# Fitting a minibinder to a DUF1524 domain-containing protein

Let's begin with the surface our binder covers. The target, a DUF1524 domain-containing protein from unclassified Alphaproteobacteria, presents a hydrophobic helical patch near its C-terminus, bordered by a loop with basic side chains and exposed backbone.

The target sequence: MKIFYITLIFLFISKINAEEKYNRNSFHFHSYPTKTNIGYYTKKYCKTNIDHVVSLKDAFDSGAFNWTLERKKEFANDKENHVPACYRINSSKGSATPKDFLRRSNDKKGLEYEIINFCNYVNIYFKIKKNITYLLKTMTLVYLIIVL

Our starting binder, three helices in 67 residues: MPEPVDFDIDEFERSLRIFMRNVIGGRALAEMARRKLREFLATGRDRTASFTREQAQELLDVLERLA

A model of the two together, with the target as the first chain:
Amino acid sequence: MKIFYITLIFLFISKINAEEKYNRNSFHFHSYPTKTNIGYYTKKYCKTNIDHVVSLKDAFDSGAFNWTLERKKEFANDKENHVPACYRINSSKGSATPKDFLRRSNDKKGLEYEIINFCNYVNIYFKIKKNITYLLKTMTLVYLIIVL
Amino acid sequence: MPEPVDFDIDEFERSLRIFMRNVIGGRALAEMARRKLREFLATGRDRTASFTREQAQELLDVLERLA
């Protein structure tokens, strides 16, 4: 009886720990063709794909590891969190938060490109992220005073 | 209003330099923020919902230096 309960406890703990590792596929994002060849961040002509303004990894690290699969799917497919981004810009942003986005360059001294919709991006990020944790850790005073 | 964040004036200056360089219109936005801080400081009020009068003066001093 003790060995059986210990085994069940380990299986339960293993299930809990499986949610500690980020798995993008658990969000079940259904990608779709963008309707524009103008990137959101730079307003330049390019082939675009869907950027999650609050990335799936960002959400996971901020509390989505505890969400149901249904909640994760709803988050990944929420079009309020989607912008069409040039492939290069989307890759450059990656899973960065607003605090880190402008420092995503080889020398960490700024971007090698300029962003035109940065304040709109920060406002979308704020709206989506405030229903998750750690919002203020993703911001700088600059964004709170000048952008929001 | 956003919730208060740790007030780090050195990080504000570092982030502002990057913002003004990499965000189109960033300098104009910084100028608007400078004007709004001067307007607040002219009112004589002790604080806003977000920061104290002393904090507002520190922010303004950075914005003035980088103008």

Nothing here comes from the bench: every structure and every effect is a computed prediction.

The binder's Phe12 and Phe19 lie against the patch, around target Val142, while its Asn22 and Ile24 form backbone hydrogen bonds with target Ile115. We compare each design with the baseline, the best binder so far. All changes are in the binder, and they carry forward only when a design becomes the baseline.

## The hydrophobic patch

Design 1 combines Phe7Met and Phe19His, and is predicted to diminish binding sharply. In the baseline, loop residue Phe7 rests on target Leu141, and Phe19, in helix 1, meets target Phe118, Val142, Ile146 and Val147. The variant cannot be placed reliably. A polar histidine plausibly suits those oily neighbours poorly, though we cannot separate the changes.

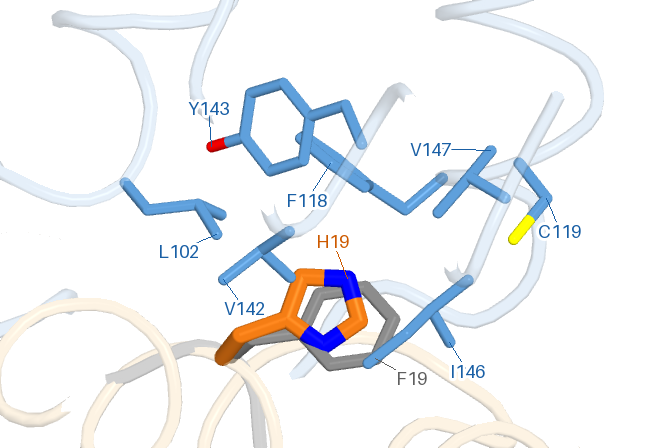
Phe19His near target Phe118, Val142 and Ile146, with the variant overlaid on the earlier pose; old side chains are gray, new ones orange and target residues blue. Each close-up shows one of several predicted models, with close polar atoms joined by dashes; the discussion ignores those that don't recur across predictions.

Design 2, Ala33Ser with Leu59Tyr, is disfavored by the calculation. Ala33 in helix 2 touches target Ile146, and Leu59 in helix 3 touches target Ile145. Both changes bring hydroxyl groups toward hydrocarbon, which may be the cost, but the new arrangement is too uncertain to tell.

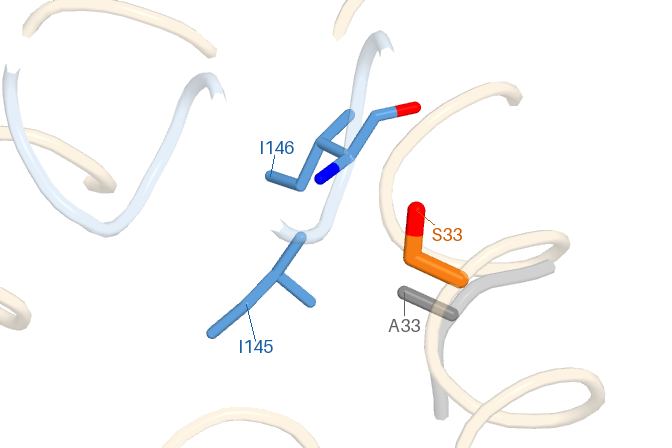
Ala33Ser beside target Ile145 and Ile146.

Next come Arg14Trp, Leu29Ile and Leu59Val, and the predicted effect is strongly negative. Arg14 has no lasting partner, Leu29 in helix 2 grazes target Cys119 and Ile146, and Leu59 meets target Ile145. Valine's shorter reach might matter, but with no dependable binding mode, the contacts leave this loss unexplained.

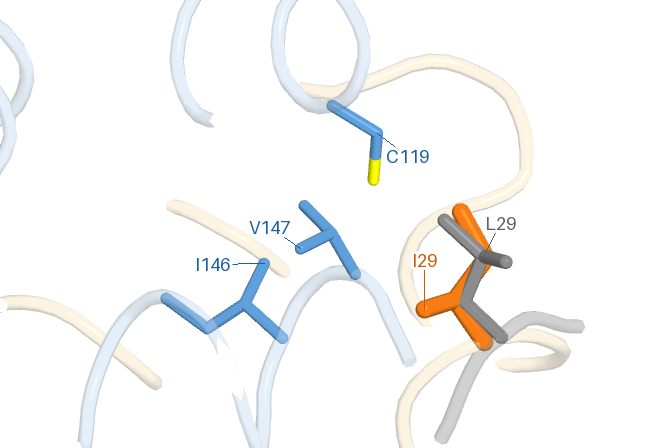
Leu29Ile near target Cys119, Ile146 and Val147.

## The N-terminal loop and helix 1

Design 4 brings Glu3Ala, Asp6Ile and Phe12Val, and it outperforms the baseline in silico. Position 3 gives up a faint contact with target Leu136, and position 6 moves from brushing target Leu141 to brushing Thr138. The smaller Val12 keeps target Val142 but trades Leu141 for Met139.

The binder shifts, bringing Phe19 off target Val142 and onto Leu102, and Arg14 close to the like-charged target Arg103. Less bulk at 12 may permit this seating, though removing acidic groups from the loop could also help. All three changes enter our new baseline.

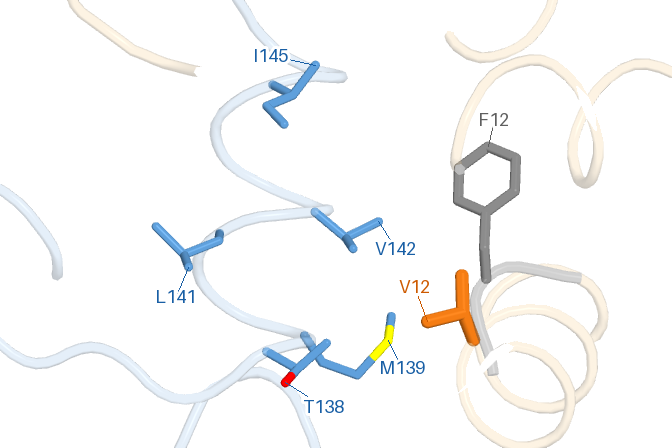
Phe12Val among target Met139, Leu141 and Val142.

Design 5, with Asp8Ala, Leu16Gln and Phe51Asn, is heavily disfavored by the calculation and yields no trustworthy complex. Asp8 has no regular partner, but in this baseline Leu16 of helix 1 covers target Val142, and loop residue Phe51 covers target Ile145. Amides probably make poor replacements against such nonpolar side chains.

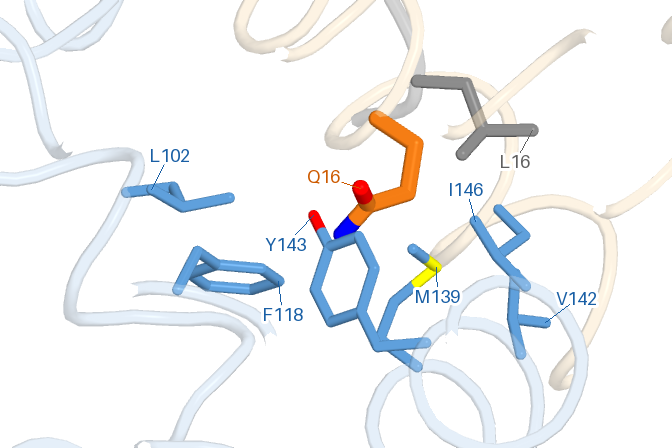
Leu16Gln near target Met139 and Val142, with the variant superimposed on the earlier pose.

What about Ile6His, Leu16Arg and Phe19His? The predicted effect is negative and large, and the binder's position becomes uncertain. Ile6 only skims target Thr138, whereas Leu16 meets target Val142 and Phe19 nestles among target Leu102, Phe118, Tyr143 and Ile146. Burying a charge beside a polar ring there would likely be expensive.

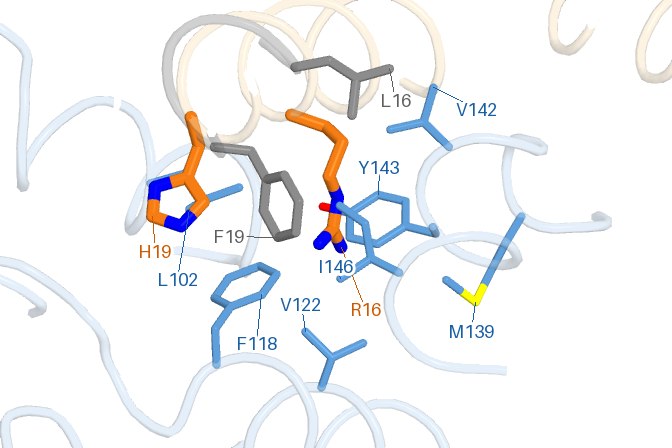
Phe19His and Leu16Arg facing target Leu102, Phe118, Val142 and Ile146.

## The turn after helix 1 and its surroundings

Design 7 pairs Asn22Gln with Val23Leu and underperforms by a wide margin in silico. At the end of helix 1, Asn22 touches target Leu111 and pairs with the Ile115 backbone, while Val23 fits against target Leu102 and Phe118. The variant docks differently: Gln22 hydrogen-bonds to target Thr68 and Arg71, and Leu23 finds target Leu135 and Met139. Even conservative changes seem able to unsettle this turn.

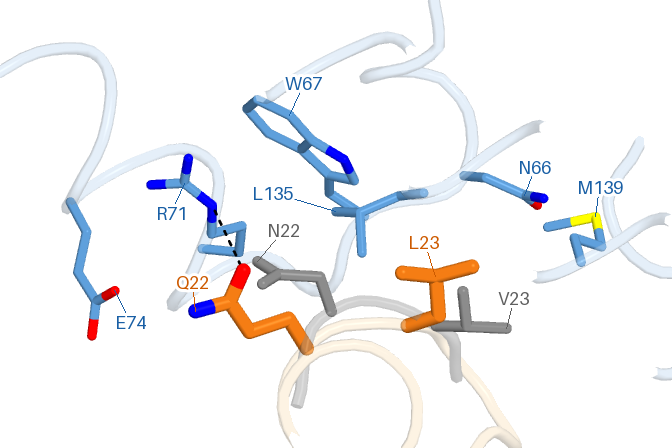
Asn22Gln and Val23Leu near target Arg71, Leu135 and Met139, with the old binder overlaid on the new pose.

With Glu11Arg and Val23Met, design 8 is predicted to leave binding essentially unchanged. Yet it too docks differently. Glu11 in helix 1 had a salt bridge to target Lys99, and Arg11 instead hydrogen-bonds to target Tyr134. Met23 leaves target Leu102 and Phe118 for Asn66, Leu135 and Met139. The new contacts may offset the lost ones, but we keep the baseline.

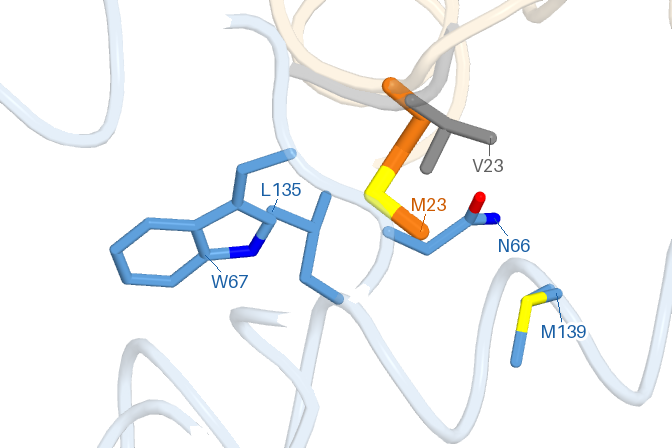
Val23Met near target Asn66, Leu135 and Met139, with the old binder placed on the new pose.

Design 9 carries Ile6Phe, Arg14Glu and Leu59Lys, which are predicted to diminish binding greatly. Glutamate should relieve the repulsion between Arg14 and target Arg103, and Ile6 has only a glancing contact to lose. Leu59, however, lies against target Val142 and Ile145, where lysine's charge may be unwelcome. No reliable structure emerges to settle the question.

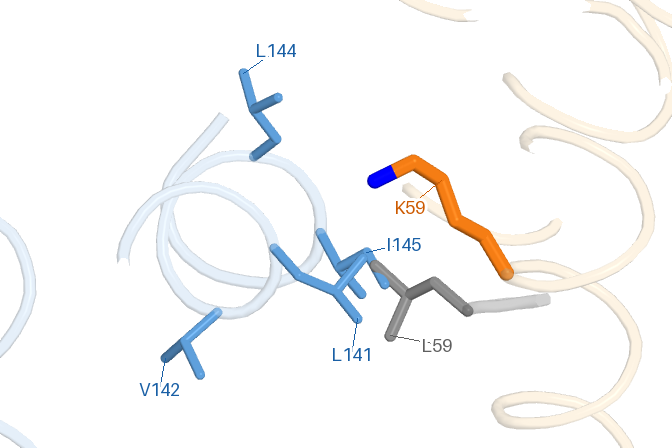
Leu59Lys near target Val142 and Ile145.

Now Ile18Thr, Arg27Asp and Leu29Phe: this design underperforms in silico, in a different binding mode. Ile18 of helix 1 leaned on target Leu102 and Arg103, but Thr18 meets target Leu135. Phe29 exchanges leucine's contact with target Cys119 for light touches on Val142, Tyr143 and Ile146. Position 27 has no steady partner either way, so disturbed hydrophobic fit is a plausible cause.

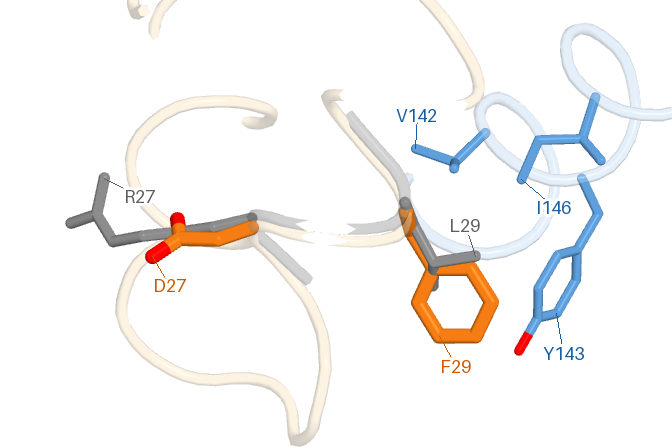
Leu29Phe and Arg27Asp, shown with target Val142, Tyr143 and Ile146 and the old binder overlaid on the new pose.

Design 11, combining Leu16Met, Ile24Phe and Leu59Gln, is strongly disfavored by the calculation, with no convincing placement. Ile24 lies against target Glu114 and Ile116 while pairing with the Ile115 backbone, and a ring might crowd that pairing. The other changes alter the leucines covering target Val142, so the blame cannot be assigned.

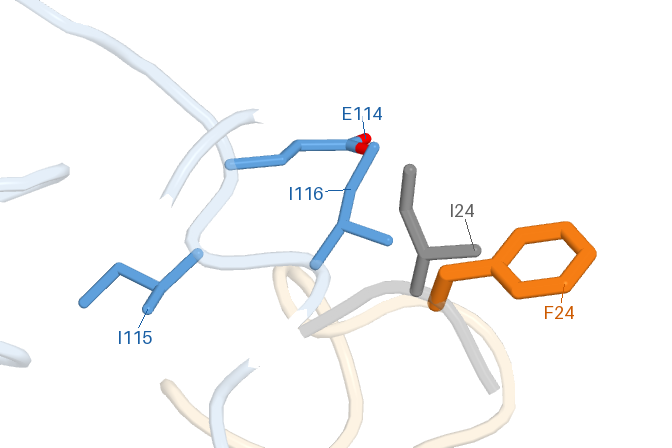
Ile24Phe alongside target Glu114, Ile115 and Ile116.

For Ser15Ile with Val23Ile, the predicted effect is steeply negative. Ser15, in helix 1, hydrogen-bonded to target Arg103 and touched Met139. Isoleucine cannot make that bond, and in the rearranged complex it meets target Tyr134 and Thr138. Ile23 leaves its hydrophobic partners and merely skims target Asn66, Trp67 and Thr68. Extra hydrocarbon apparently cannot replace a specific fit.

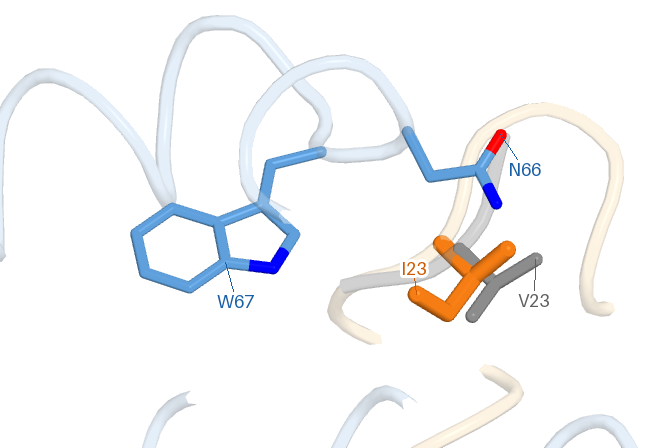
Val23Ile near target Asn66 and Trp67, with the old binder superimposed on the new pose.

Design 13 joins Val23Asn to Leu29Phe and falls far below the baseline in silico, without a dependable pose. Asparagine would put an amide against target Leu102 and Phe118, and phenylalanine would add bulk beside target Cys119. Either could be responsible.

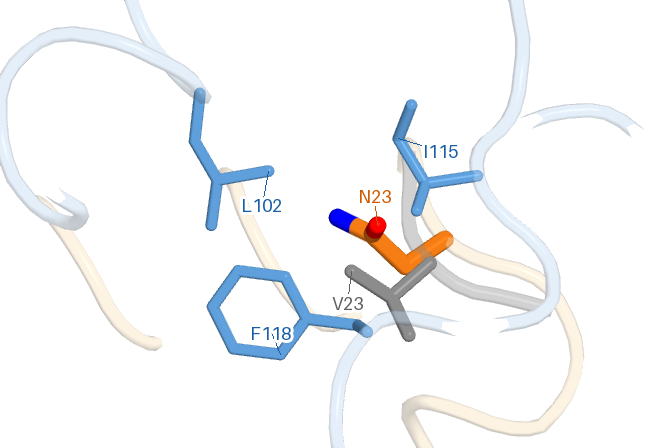
Val23Asn by target Leu102, Ile115 and Phe118, with the variant set on the earlier pose.

## Helix 1 and the flanks of the patch

Design 14 makes the changes Phe7Leu and Ser15His, and is predicted to boost binding substantially. Position 7 grazes target Thr138 both before and after. His15 gives up serine's hydrogen bond to target Arg103, but bonds to the target's Lys99 backbone and lies against Lys99, Arg103 and Met139. A polar ring seems well matched to this partly charged, partly oily edge.

Elsewhere, Ile6 gains a backbone hydrogen bond to target Thr138, Ser50 and Phe51 reach target Leu141, and Leu59 lets go of target Ile145. Neither change is tested alone, and both join the new baseline.

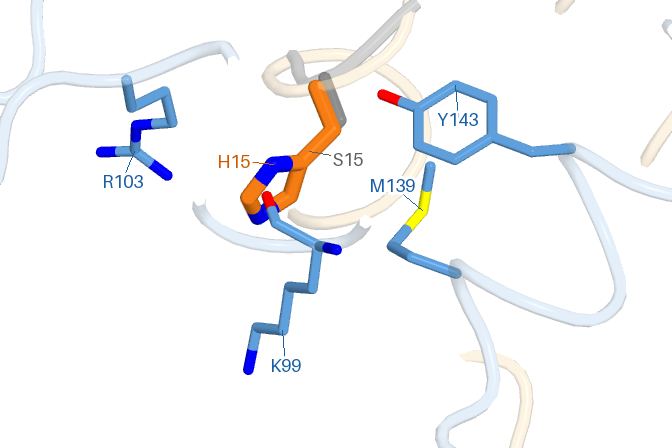
Ser15His among target Lys99, Arg103 and Met139.

Design 15 tries Ala3Ile, Leu16Gln and Phe19Met, and the calculation disfavors it severely. In this baseline, Ala3 touches target Leu135, Leu16 covers target Met139 and Val142, and Phe19 keeps its hydrophobic niche. The variant has no credible pose. Glutamine adds polarity, and flexible methionine may fill the niche less well than a flat ring.

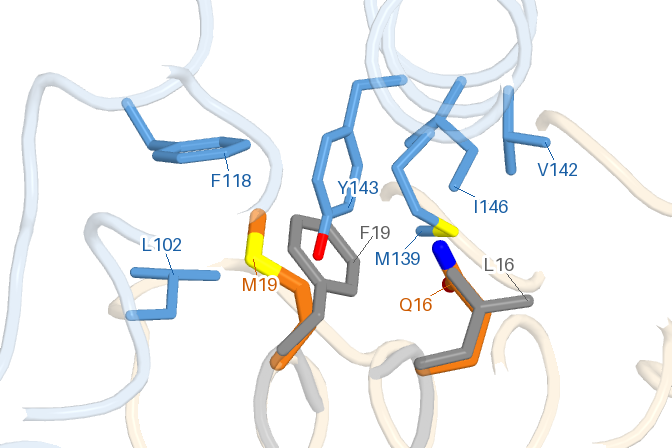
Phe19Met and Leu16Gln near target Phe118, Met139 and Val142, with the variant overlaid on the earlier pose.

Lys36Val with Phe51Arg is predicted to diminish binding considerably. Lys36, in helix 2, hydrogen-bonds to the backbone of target Ile145, Ile146 and Leu148, capping the helix end as valine cannot. Phe51 covers target Leu141, Val142 and Ile145. Neither replacement keeps a steady contact, and the binder slides, losing the Ile6 and Ser50 contacts although Leu59 regains target Ile145.

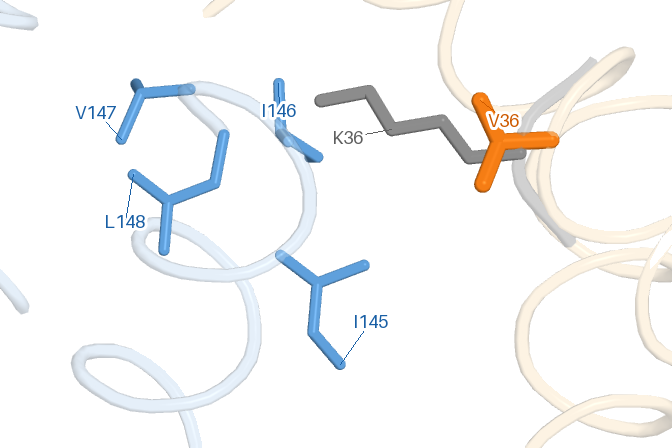
Lys36Val near target Ile145, Ile146 and Leu148.

In design 17, Glu11Arg and His15Lys have a large negative predicted effect. The binder reorients: Arg11 has no partner to replace the salt bridge with target Lys99, and Lys15 trades histidine's contacts for target Tyr134. Added positive charge near target Lys99 and Arg103 is a likely problem, although Glu11Arg was tolerated in design 8's different pose.

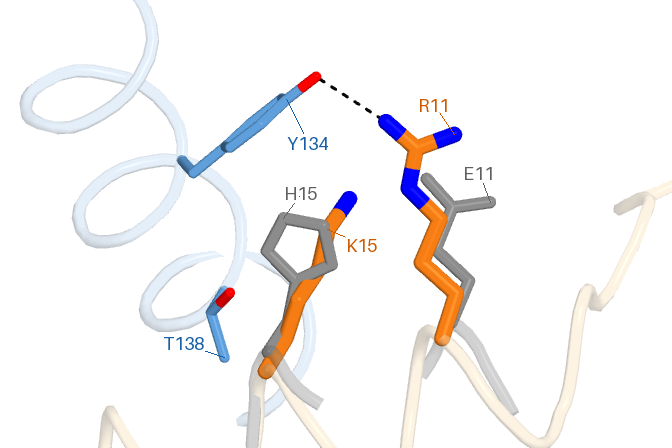
His15Lys and Glu11Arg, shown with target Tyr134 and Thr138 and the old binder placed on the new pose.

Design 18, Val23Asn with Leu37Val, greatly underperforms in silico. In an altered binding mode, Asn23 abandons target Leu102 and Phe118 to hydrogen-bond with Asn66. In helix 2, Leu37 had rested on target Ile145, whereas the shorter valine just brushes Ile145 and Leu148. The polar bond apparently does not repay the lost packing.

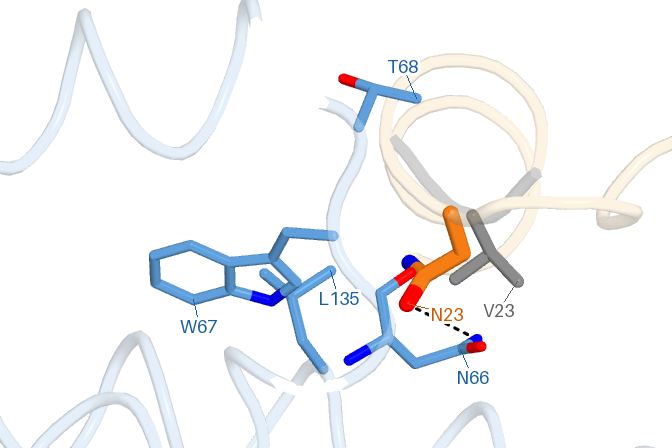
Val23Asn near target Asn66, Trp67 and Thr68, with the old binder overlaid on the new pose.

Met1Gln, Ala3Lys and Phe19Tyr make up design 19, which is predicted to diminish binding markedly. Position 1 loses a faint touch on target Tyr134, and position 3 loses target Leu135. With the binder docked differently, Tyr19 lies on target Thr138, Met139 and Val142. Phenylalanine's niche may have no place for a hydroxyl, though the loop changes could contribute.

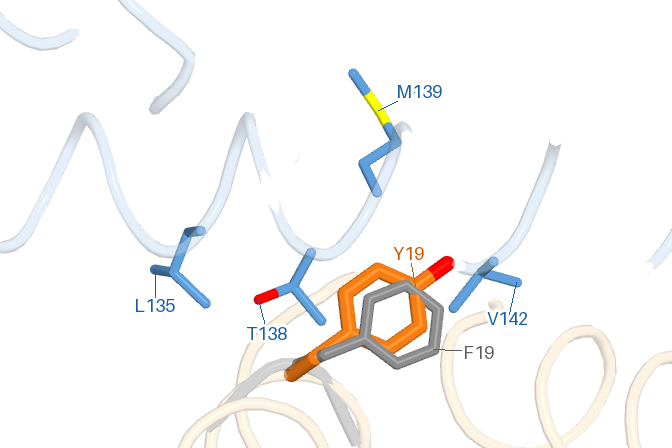
Phe19Tyr near target Thr138, Met139 and Val142, with the old binder superimposed on the new pose.

## The interface as a whole

The best overall is design 14, carrying Glu3Ala, Asp6Ile, Phe7Leu, Phe12Val and Ser15His. It has a confidently modelled interface and far outperforms the starting binder in silico.

Its sequence: MPAPVILDIDEVERHLRIFMRNVIGGRALAEMARRKLREFLATGRDRTASFTREQAQELLDVLERLA

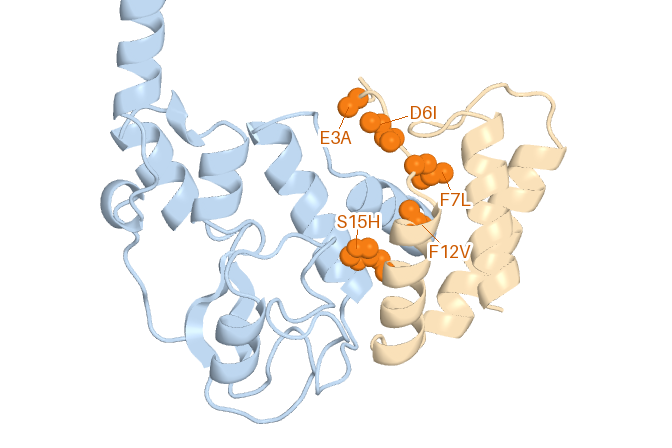
The final complex, with the target pale blue, the binder pale orange and side chains that differ from the start as orange spheres.

So what does this target want? Since the changes always come in groups, our lessons about single positions are inferences.

At the centre, the predictions favor hydrophobic side chains of the right shape. The binder's Phe19 sits among target Leu102, Phe118, Tyr143 and Ile146, while Val12, Leu16, Phe51 and Leu59 cover the helix around target Met139 to Ile145. Ile18, Leu29, Ala33 and Leu37 extend that cover. Compact Val23 suits the turn, where the backbones of Asn22 and Ile24 pair with target Ile115.

At the edges, they favor well-placed polar groups: Glu11 opposite target Lys99, His15 against the basic loop, and Lys36 capping the target's C-terminal helix.

They disfavor designs that replace Phe19, put polar or charged groups at 16, 51 or 59, or place isoleucine or lysine at 15. Even added bulk at 23 calls for caution, since every design that tries it docks differently and none is predicted to bind better.